Mutating an antibody Fv against a FeoA-like protein from Aeropyrum

The starting design was an antibody Fv set against the strands and adjoining loops of a ferrous iron transporter FeoA-like domain-containing protein from Aeropyrum sp. All structures and binding outcomes described here were computational predictions, not measured in experiments.

Target sequence: MGRYGLTIMPLSVARAGSVNVTIREVKVDDELKFRLYYMGLFPGASIRIIRNDGFSPVIVEVQESLIAISRDTADSILVEVEEMW

Starting design: VH: EVKLEESGGGLVQPGGSMKLSCAASGFPFSNSSMDWVRQSPEKGLEWVAEIRTKSRNYATNYAESVKGRFTISRDDSRSVVYLQMNNLKPEDTGIYYCTGSSFLYWGQGTTLTVSS VL: DIVLTQSPASLAVSLGQRATISCRASESLLFDDVNYLNWFQQKAGQPPKFLIYAASYLYSGVPARFSGSGSGTDFSLIIHPVEEDDTAVYFCQQTLDGPVTFGGGTKLEIK

Co-folded model of the target and the binder:
Amino acid sequence: MGRYGLTIMPLSVARAGSVNVTIREVKVDDELKFRLYYMGLFPGASIRIIRNDGFSPVIVEVQESLIAISRDTADSILVEVEEMW
Amino acid sequence: EVKLEESGGGLVQPGGSMKLSCAASGFPFSNSSMDWVRQSPEKGLEWVAEIRTKSRNYATNYAESVKGRFTISRDDSRSVVYLQMNNLKPEDTGIYYCTGSSFLYWGQGTTLTVSS
Amino acid sequence: DIVLTQSPASLAVSLGQRATISCRASESLLFDDVNYLNWFQQKAGQPPKFLIYAASYLYSGVPARFSGSGSGTDFSLIIHPVEEDDTAVYFCQQTLDGPVTFGGGTKLEIK
């Protein structure tokens, strides 16, 4: 059996093109958390990483909307990533 | 609050069978991979089996030491994961933990003792 | 299988001091700039509790006195300052290759 292929990491390091990315936890203040939840970024939500260059805001797609997430906020969002092996 | 509660452990003779259950609540169970991990003094923490979600066709994987003897399954409508264990051996003795969402959540464990 | 070797097997540390626990992997755990190494705490009579993911990121609710460092094959869990509540066995885990494997554990005692 090859690579395990499932792990958790902060959104800030999740690579664009990852196949299955699921939000597991959002560790920000309540005001920002509810705003993110309203936009569809809540635990259990599937997202797609559109752009993550390591220094600019992370661009994600959720429910056909594009959302830019600051580096600090992305560091506080825990995601589960399935890698293509 | 996330809860995982294992049940079904006990004493069994070598060659016997046992089925473990794990009831889950407080997280998106049907969108989470589930695993069984066991713990013994001799081998420490040992991964046993995984079952992926419906979107991954409920794919399963097993530790080599249990392949062909153990079967992991899940019922998403009841939020339960199972471990059917057949042809049990003394080396299967240990505490069995149900764990979810890539090992974020763990139950309290249920103890299996395989002994004559 | 990827083997994780922890050292020391046990460690006694005075309140307020630094505890350092090592985990060495038989193969690099670094892939696409992510280290596939987690840390768990297990107190007596309890299941493992998730502490650190991706080598250095703290899980929710974990006190800032816990930190993780390292990359590739060499990793450390650092507790500073240690408190009485930190008495536990600590495990590293890799999730890069199947089967998922754990280190043998390091018992931390507060003296």

Residues are numbered sequentially along each chain, not by an antibody scheme. Heavy Leu104 and light Tyr53 lay against target Ile8 and Leu78, with light Tyr59 alongside. Heavy Asn31 and Ser32 hydrogen-bonded to target Arg24, and heavy Arg52 and Arg56 formed salt bridges with target Glu82. Light CDR-L1 reached target Arg15 and Trp85, while CDR-L3 ran along the target's N-terminus. Each mutant was made from, and compared with, the best design so far, called the working design.

The first mutant changed light Asp32 to Asn, and the modelled interaction stayed about the same. The amide still rested against target Arg15 but gave up the salt bridge, suggesting that this charge pair brought little net benefit. The working design was unchanged.

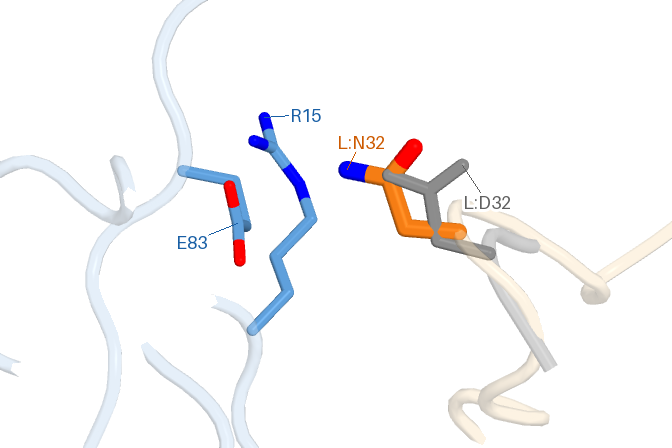
Light Asp32 to Asn beside target Arg15 and Glu83, with the old side chain gray, the new one orange and target residues blue. Only one of the repeated predictions is pictured each time, with dashes for its possible hydrogen bonds; some don't hold up in repeat predictions, and the text doesn't count them.

Light Tyr36 to Trp, Ser60 to Arg and Gly98 to Leu were together disfavored by the calculation. The Fv adopted a different pose. Trp36 spread from target Thr7 onto Tyr4, Gly5 and Glu83, Arg60 paired with target Glu80 where serine had touched Lys27, and the backbone hydrogen bond at light position 98 moved from target Gly2 to Met1. No single mutation could be blamed.

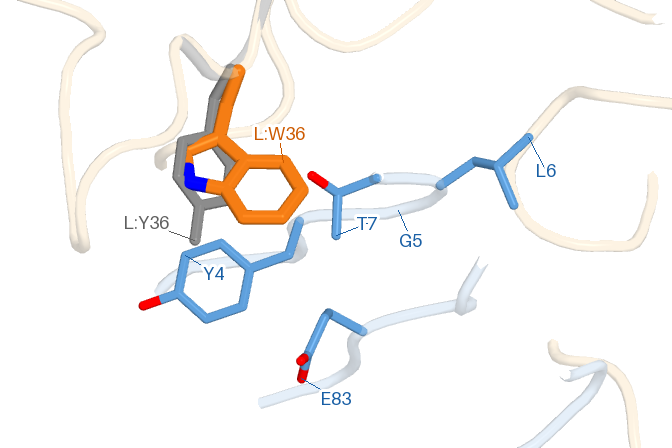
Light Tyr36 to Trp near target Tyr4, Gly5, Leu6, Thr7 and Glu83, with the old binder laid onto the new pose.

Combining light Phe31 to Tyr, Tyr36 to Lys and Leu96 to Phe made no appreciable difference to the prediction. Lys36 hydrogen-bonded to target Thr7 and formed a salt bridge with Glu83, and the ring at light position 31 moved from target Trp85 to Glu83. Phe96, however, lost the leucine's contact with target Arg3 and its backbone bond to Tyr4. Gains and losses may have cancelled, and the set was not kept.

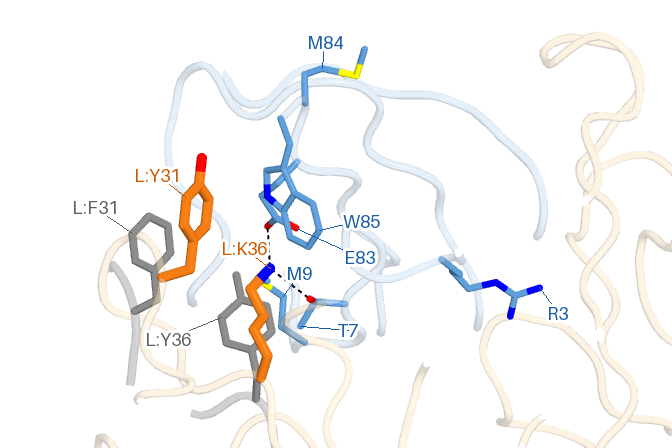
Light Tyr36 to Lys and Phe31 to Tyr, with target Arg3, Thr7, Met9, Glu83, Met84 and Trp85.

Heavy Pro28 to Leu left the modelled interaction essentially level. Leucine sat on target Gly44 as proline had, although nearby heavy Ser32 lost its hydrogen bond to target Arg24. Proline was retained.

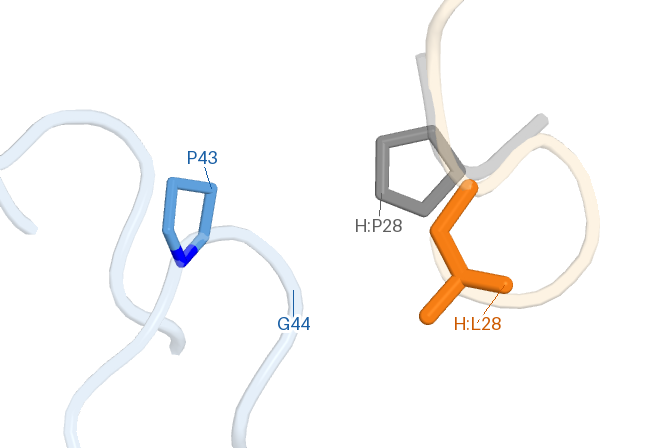
Heavy Pro28 to Leu next to target Pro43 and Gly44.

With light Tyr59 to Trp, the modelled interaction became far weaker. Tyrosine had lain against target Glu25 and Leu78, whereas the mutant could not be placed reliably on the target. The larger indole may not have fitted between them.

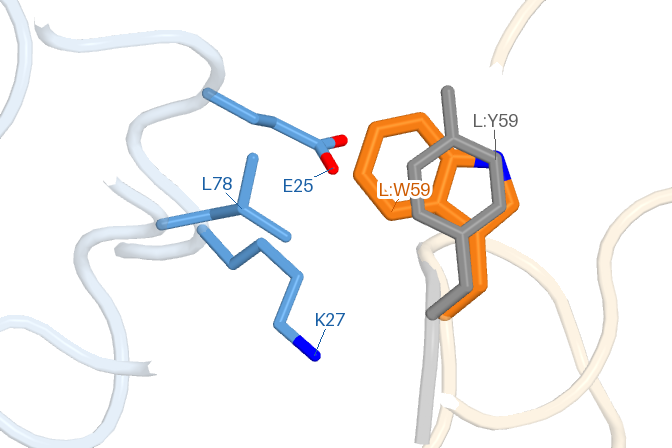
Light Tyr59 to Trp with target Glu25, Lys27 and Leu78.

The calculation disfavored heavy Arg52 to Met. Arginine had paired with target Glu82, rested on Leu6 and hydrogen-bonded to the Tyr4 backbone, while methionine only grazed Tyr4. Heavy Asp35 and Glu50 made new contacts with that tyrosine, but these apparently did not make up for the missing guanidinium group.

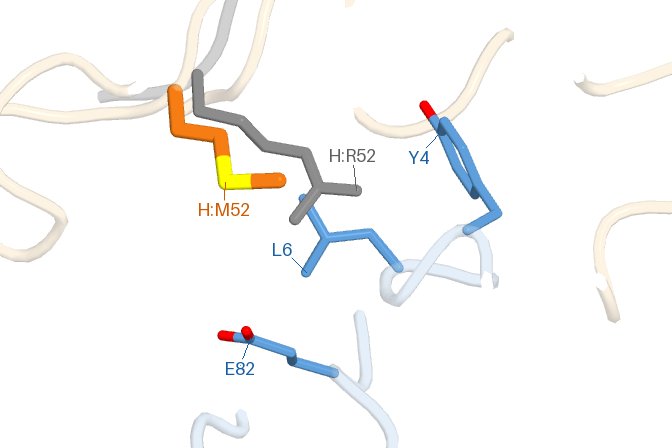
Heavy Arg52 to Met with target Tyr4, Leu6 and Glu82.

A mutant carrying light Phe31 to Leu, Asp32 to Asn and Tyr53 to Glu was heavily disfavored and yielded no dependable pose. The asparagine had been harmless alone. Glu53 was a plausible cause, since it put a charge where a ring had covered nonpolar target Ile8, Met9, Pro10 and Leu78, but losing the light Phe31 ring from target Trp85 could also have contributed.

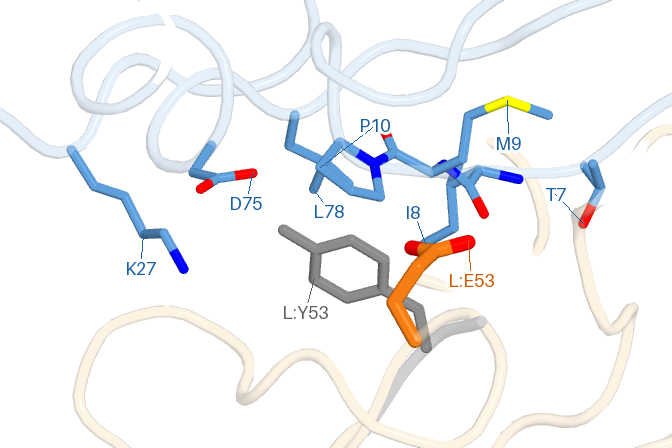
Light Tyr53 to Glu, laid onto the earlier design's pose, with target Thr7, Ile8, Met9, Pro10, Lys27, Asp75 and Leu78.

Changing heavy Ser32 to Tyr weakened the modelled interaction sharply. The small serine had hydrogen-bonded to target Arg24, and with tyrosine the binding mode became uncertain. There was probably too little room for a ring.

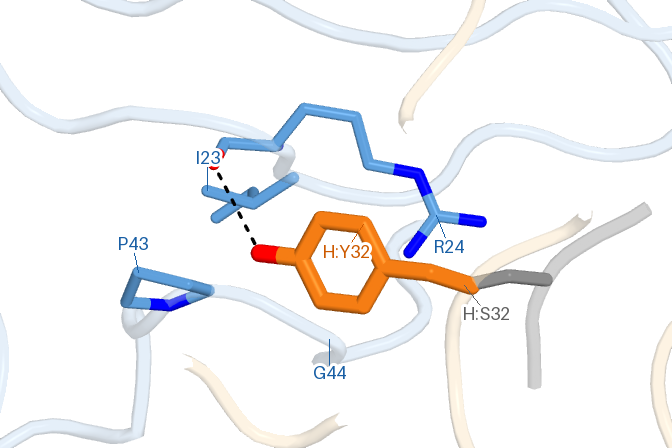
Heavy Ser32 to Tyr near target Ile23, Arg24, Pro43 and Gly44.

Light Tyr36 to Lys, Tyr53 to Phe and Asp97 to Leu together made the modelled interaction stronger, and this mutant became the working design. Lys36 kept contact with target Thr7 and added a salt bridge to Glu83. Phe53 covered the same nonpolar patch as tyrosine, suggesting that the hydroxyl was dispensable. Leu97 gave up a salt bridge to target Arg3 and only brushed the N-terminus. The credit belonged to the set, especially as Lys36 had brought no net gain with different partners.

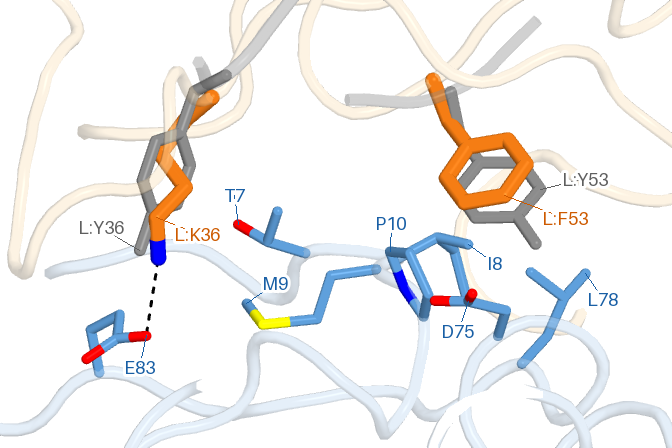
Light Tyr53 to Phe and Tyr36 to Lys, with target Thr7, Ile8, Met9, Pro10, Asp75, Leu78 and Glu83.

When heavy Ser101 to Glu was combined with light Phe31 to Arg and Phe53 to Glu, the modelled interaction grew much weaker, and no convincing complex emerged. Glu53 again put a carboxylate at the nonpolar patch. In addition, Glu101 brought an acid near target Glu80, and Arg31 replaced a ring that now lay on target Glu83, so the cause could not be isolated.

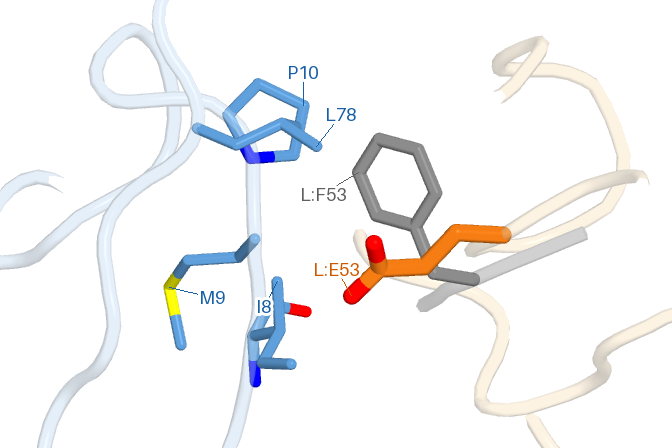
Light Phe53 to Glu over target Ile8, Met9, Pro10 and Leu78.

Heavy Arg52 to Tyr, with light Asp33 to Leu and Leu96 to Ala, gave a weaker modelled interaction. Tyr52 still touched target Leu6 but, like methionine earlier, could not form the salt bridge with Glu82. Light position 33 made no stable contact either way, and position 96 remained marginal. The lost charge pair was the likeliest explanation, though the other mutations were not tested separately.

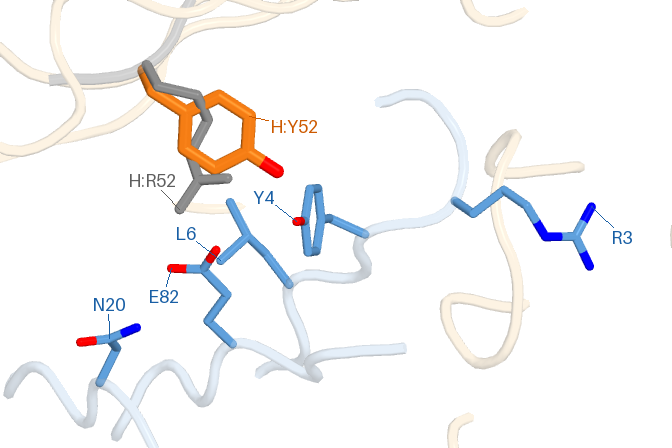
Heavy Arg52 to Tyr with target Arg3, Tyr4, Leu6, Asn20 and Glu82.

Heavy Tyr105 to Glu was disfavored by the calculation. In the working design the tyrosine hydrogen-bonded to target Glu25, whereas glutamate found no lasting partner and may have been repelled by that acid. Light Tyr59 also lost its hydrogen bond to target Glu25, although light Ser60 gained one.

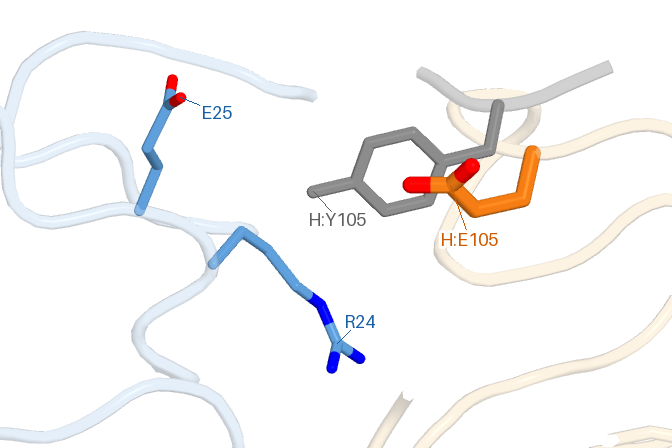
Heavy Tyr105 to Glu near target Arg24 and Glu25.

Light Asp32 to Asn, now made in the design containing light Lys36, strengthened the modelled interaction and was carried forward. Here the aspartate had paired with target Arg15 but also sat close to the like charge of target Glu83. Asparagine hydrogen-bonded to both, and light Leu97 settled against target Trp85. Relief of that repulsion may explain why a previously neutral mutation helped in this setting.

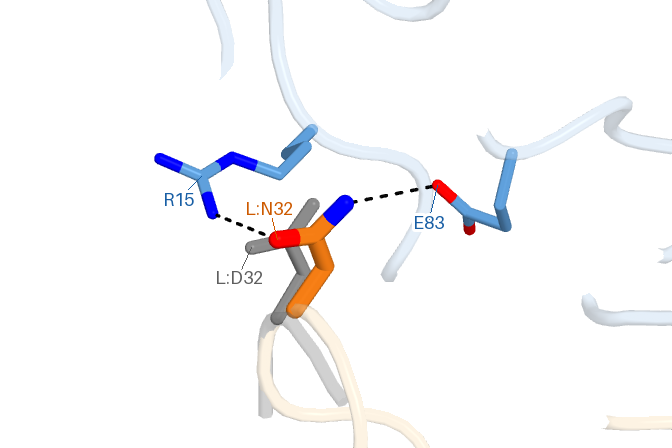
Light Asp32 to Asn with target Arg15 and Glu83.

The modelled interaction became far weaker with heavy Ser101 to Leu. Serine had only skimmed target Ile8, Arg24 and Glu80. Leucine pressed against Arg24, while heavy Ser32 lost its hydrogen bond to that arginine, and heavy Pro28 and Ser102 lost contact with target Gly44 and Ile8, respectively. The added bulk seemed to displace its neighbors.

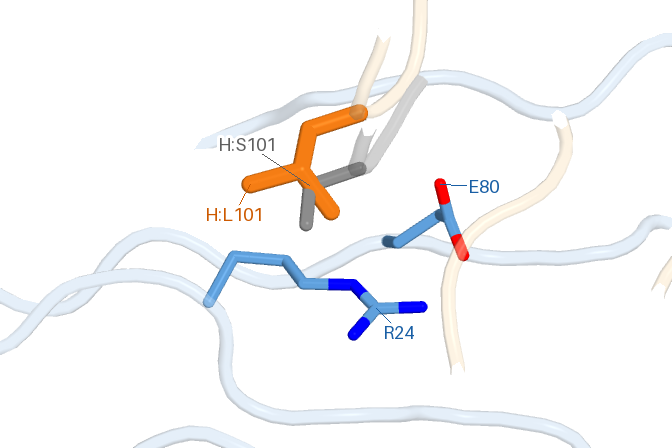
Heavy Ser101 to Leu with target Arg24 and Glu80.

Replacing heavy Pro28 with Lys weakened the modelled interaction. Proline had by now come to cover both target Pro43 and Gly44, while lysine touched only Gly44. Since leucine had been tolerated in the starting design, this spot may prefer a nonpolar side chain.

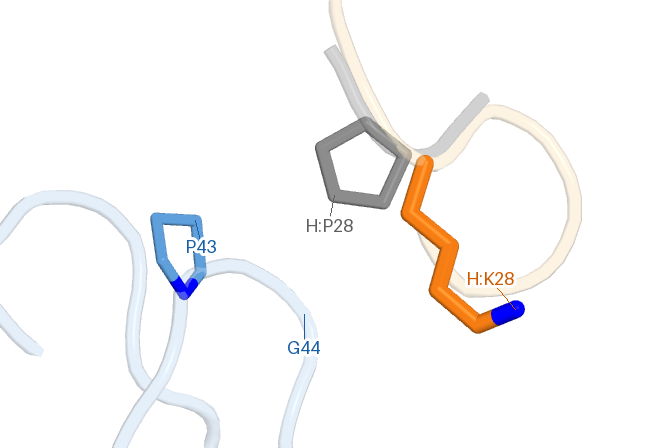
Heavy Pro28 to Lys next to target Pro43 and Gly44.

Heavy Leu104 to Phe was strongly disfavored by the calculation. Leucine had nestled among target Ile8, Arg24 and Leu78, and the mutant had no well-defined pose. Both side chains are nonpolar, so size or shape was the probable obstacle.

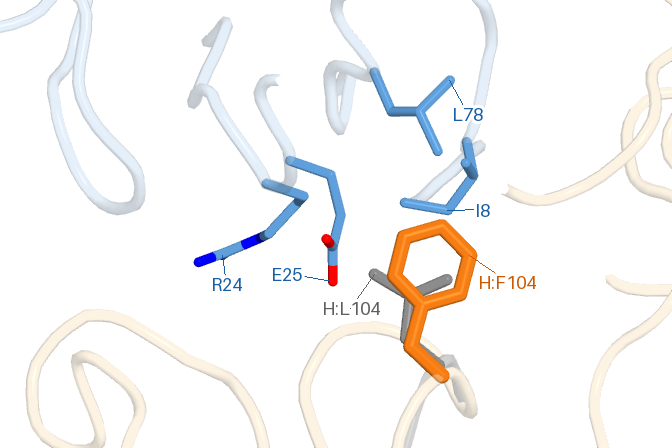
Heavy Leu104 to Phe among target Ile8, Arg24, Glu25 and Leu78.

The best design overall carried light Asp32 to Asn, Tyr36 to Lys, Tyr53 to Phe and Asp97 to Leu, with the heavy chain unchanged. Its modelled interaction was far stronger than that of the starting design, and its interface was predicted with confidence.

Final design: VH: EVKLEESGGGLVQPGGSMKLSCAASGFPFSNSSMDWVRQSPEKGLEWVAEIRTKSRNYATNYAESVKGRFTISRDDSRSVVYLQMNNLKPEDTGIYYCTGSSFLYWGQGTTLTVSS VL: DIVLTQSPASLAVSLGQRATISCRASESLLFNDVNKLNWFQQKAGQPPKFLIFAASYLYSGVPARFSGSGSGTDFSLIIHPVEEDDTAVYFCQQTLLGPVTFGGGTKLEIK

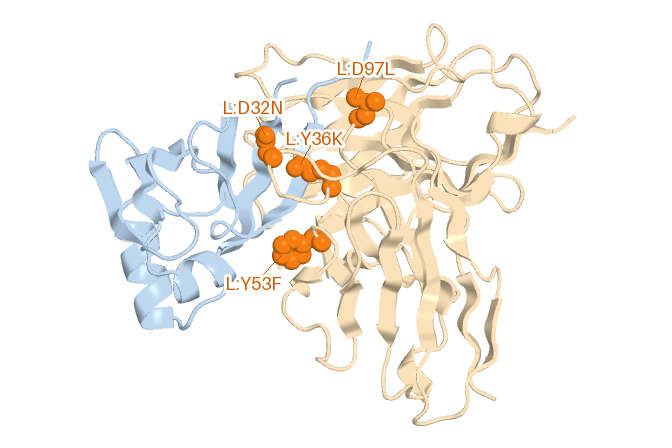
The whole final complex, with the target pale blue, the binder pale orange and side chains that differ from the start as orange spheres.

Overall, the predictions favored close-fitting nonpolar cover for target Ile8, Met9, Pro10 and Leu78, supplied by heavy Leu104 and an aromatic ring at light 53, with light Tyr59 at the edge. Near target Arg24 they favored small serines at heavy 32 and 101, and on the target Pro43–Gly44 loop a nonpolar residue at heavy 28. The target's acids were best met by positive charges or hydrogen-bond donors: heavy Arg52 for Glu82, heavy Tyr105 for Glu25, and light Asn32 for Glu83, with light Lys36 favored there as part of a set. The changes to avoid, according to the predictions, were extra bulk at heavy 32, 101 and 104 or light 59, loss of the positive charge at heavy 52, acids facing target Glu25 or Glu83, and probably a charge on the nonpolar patch.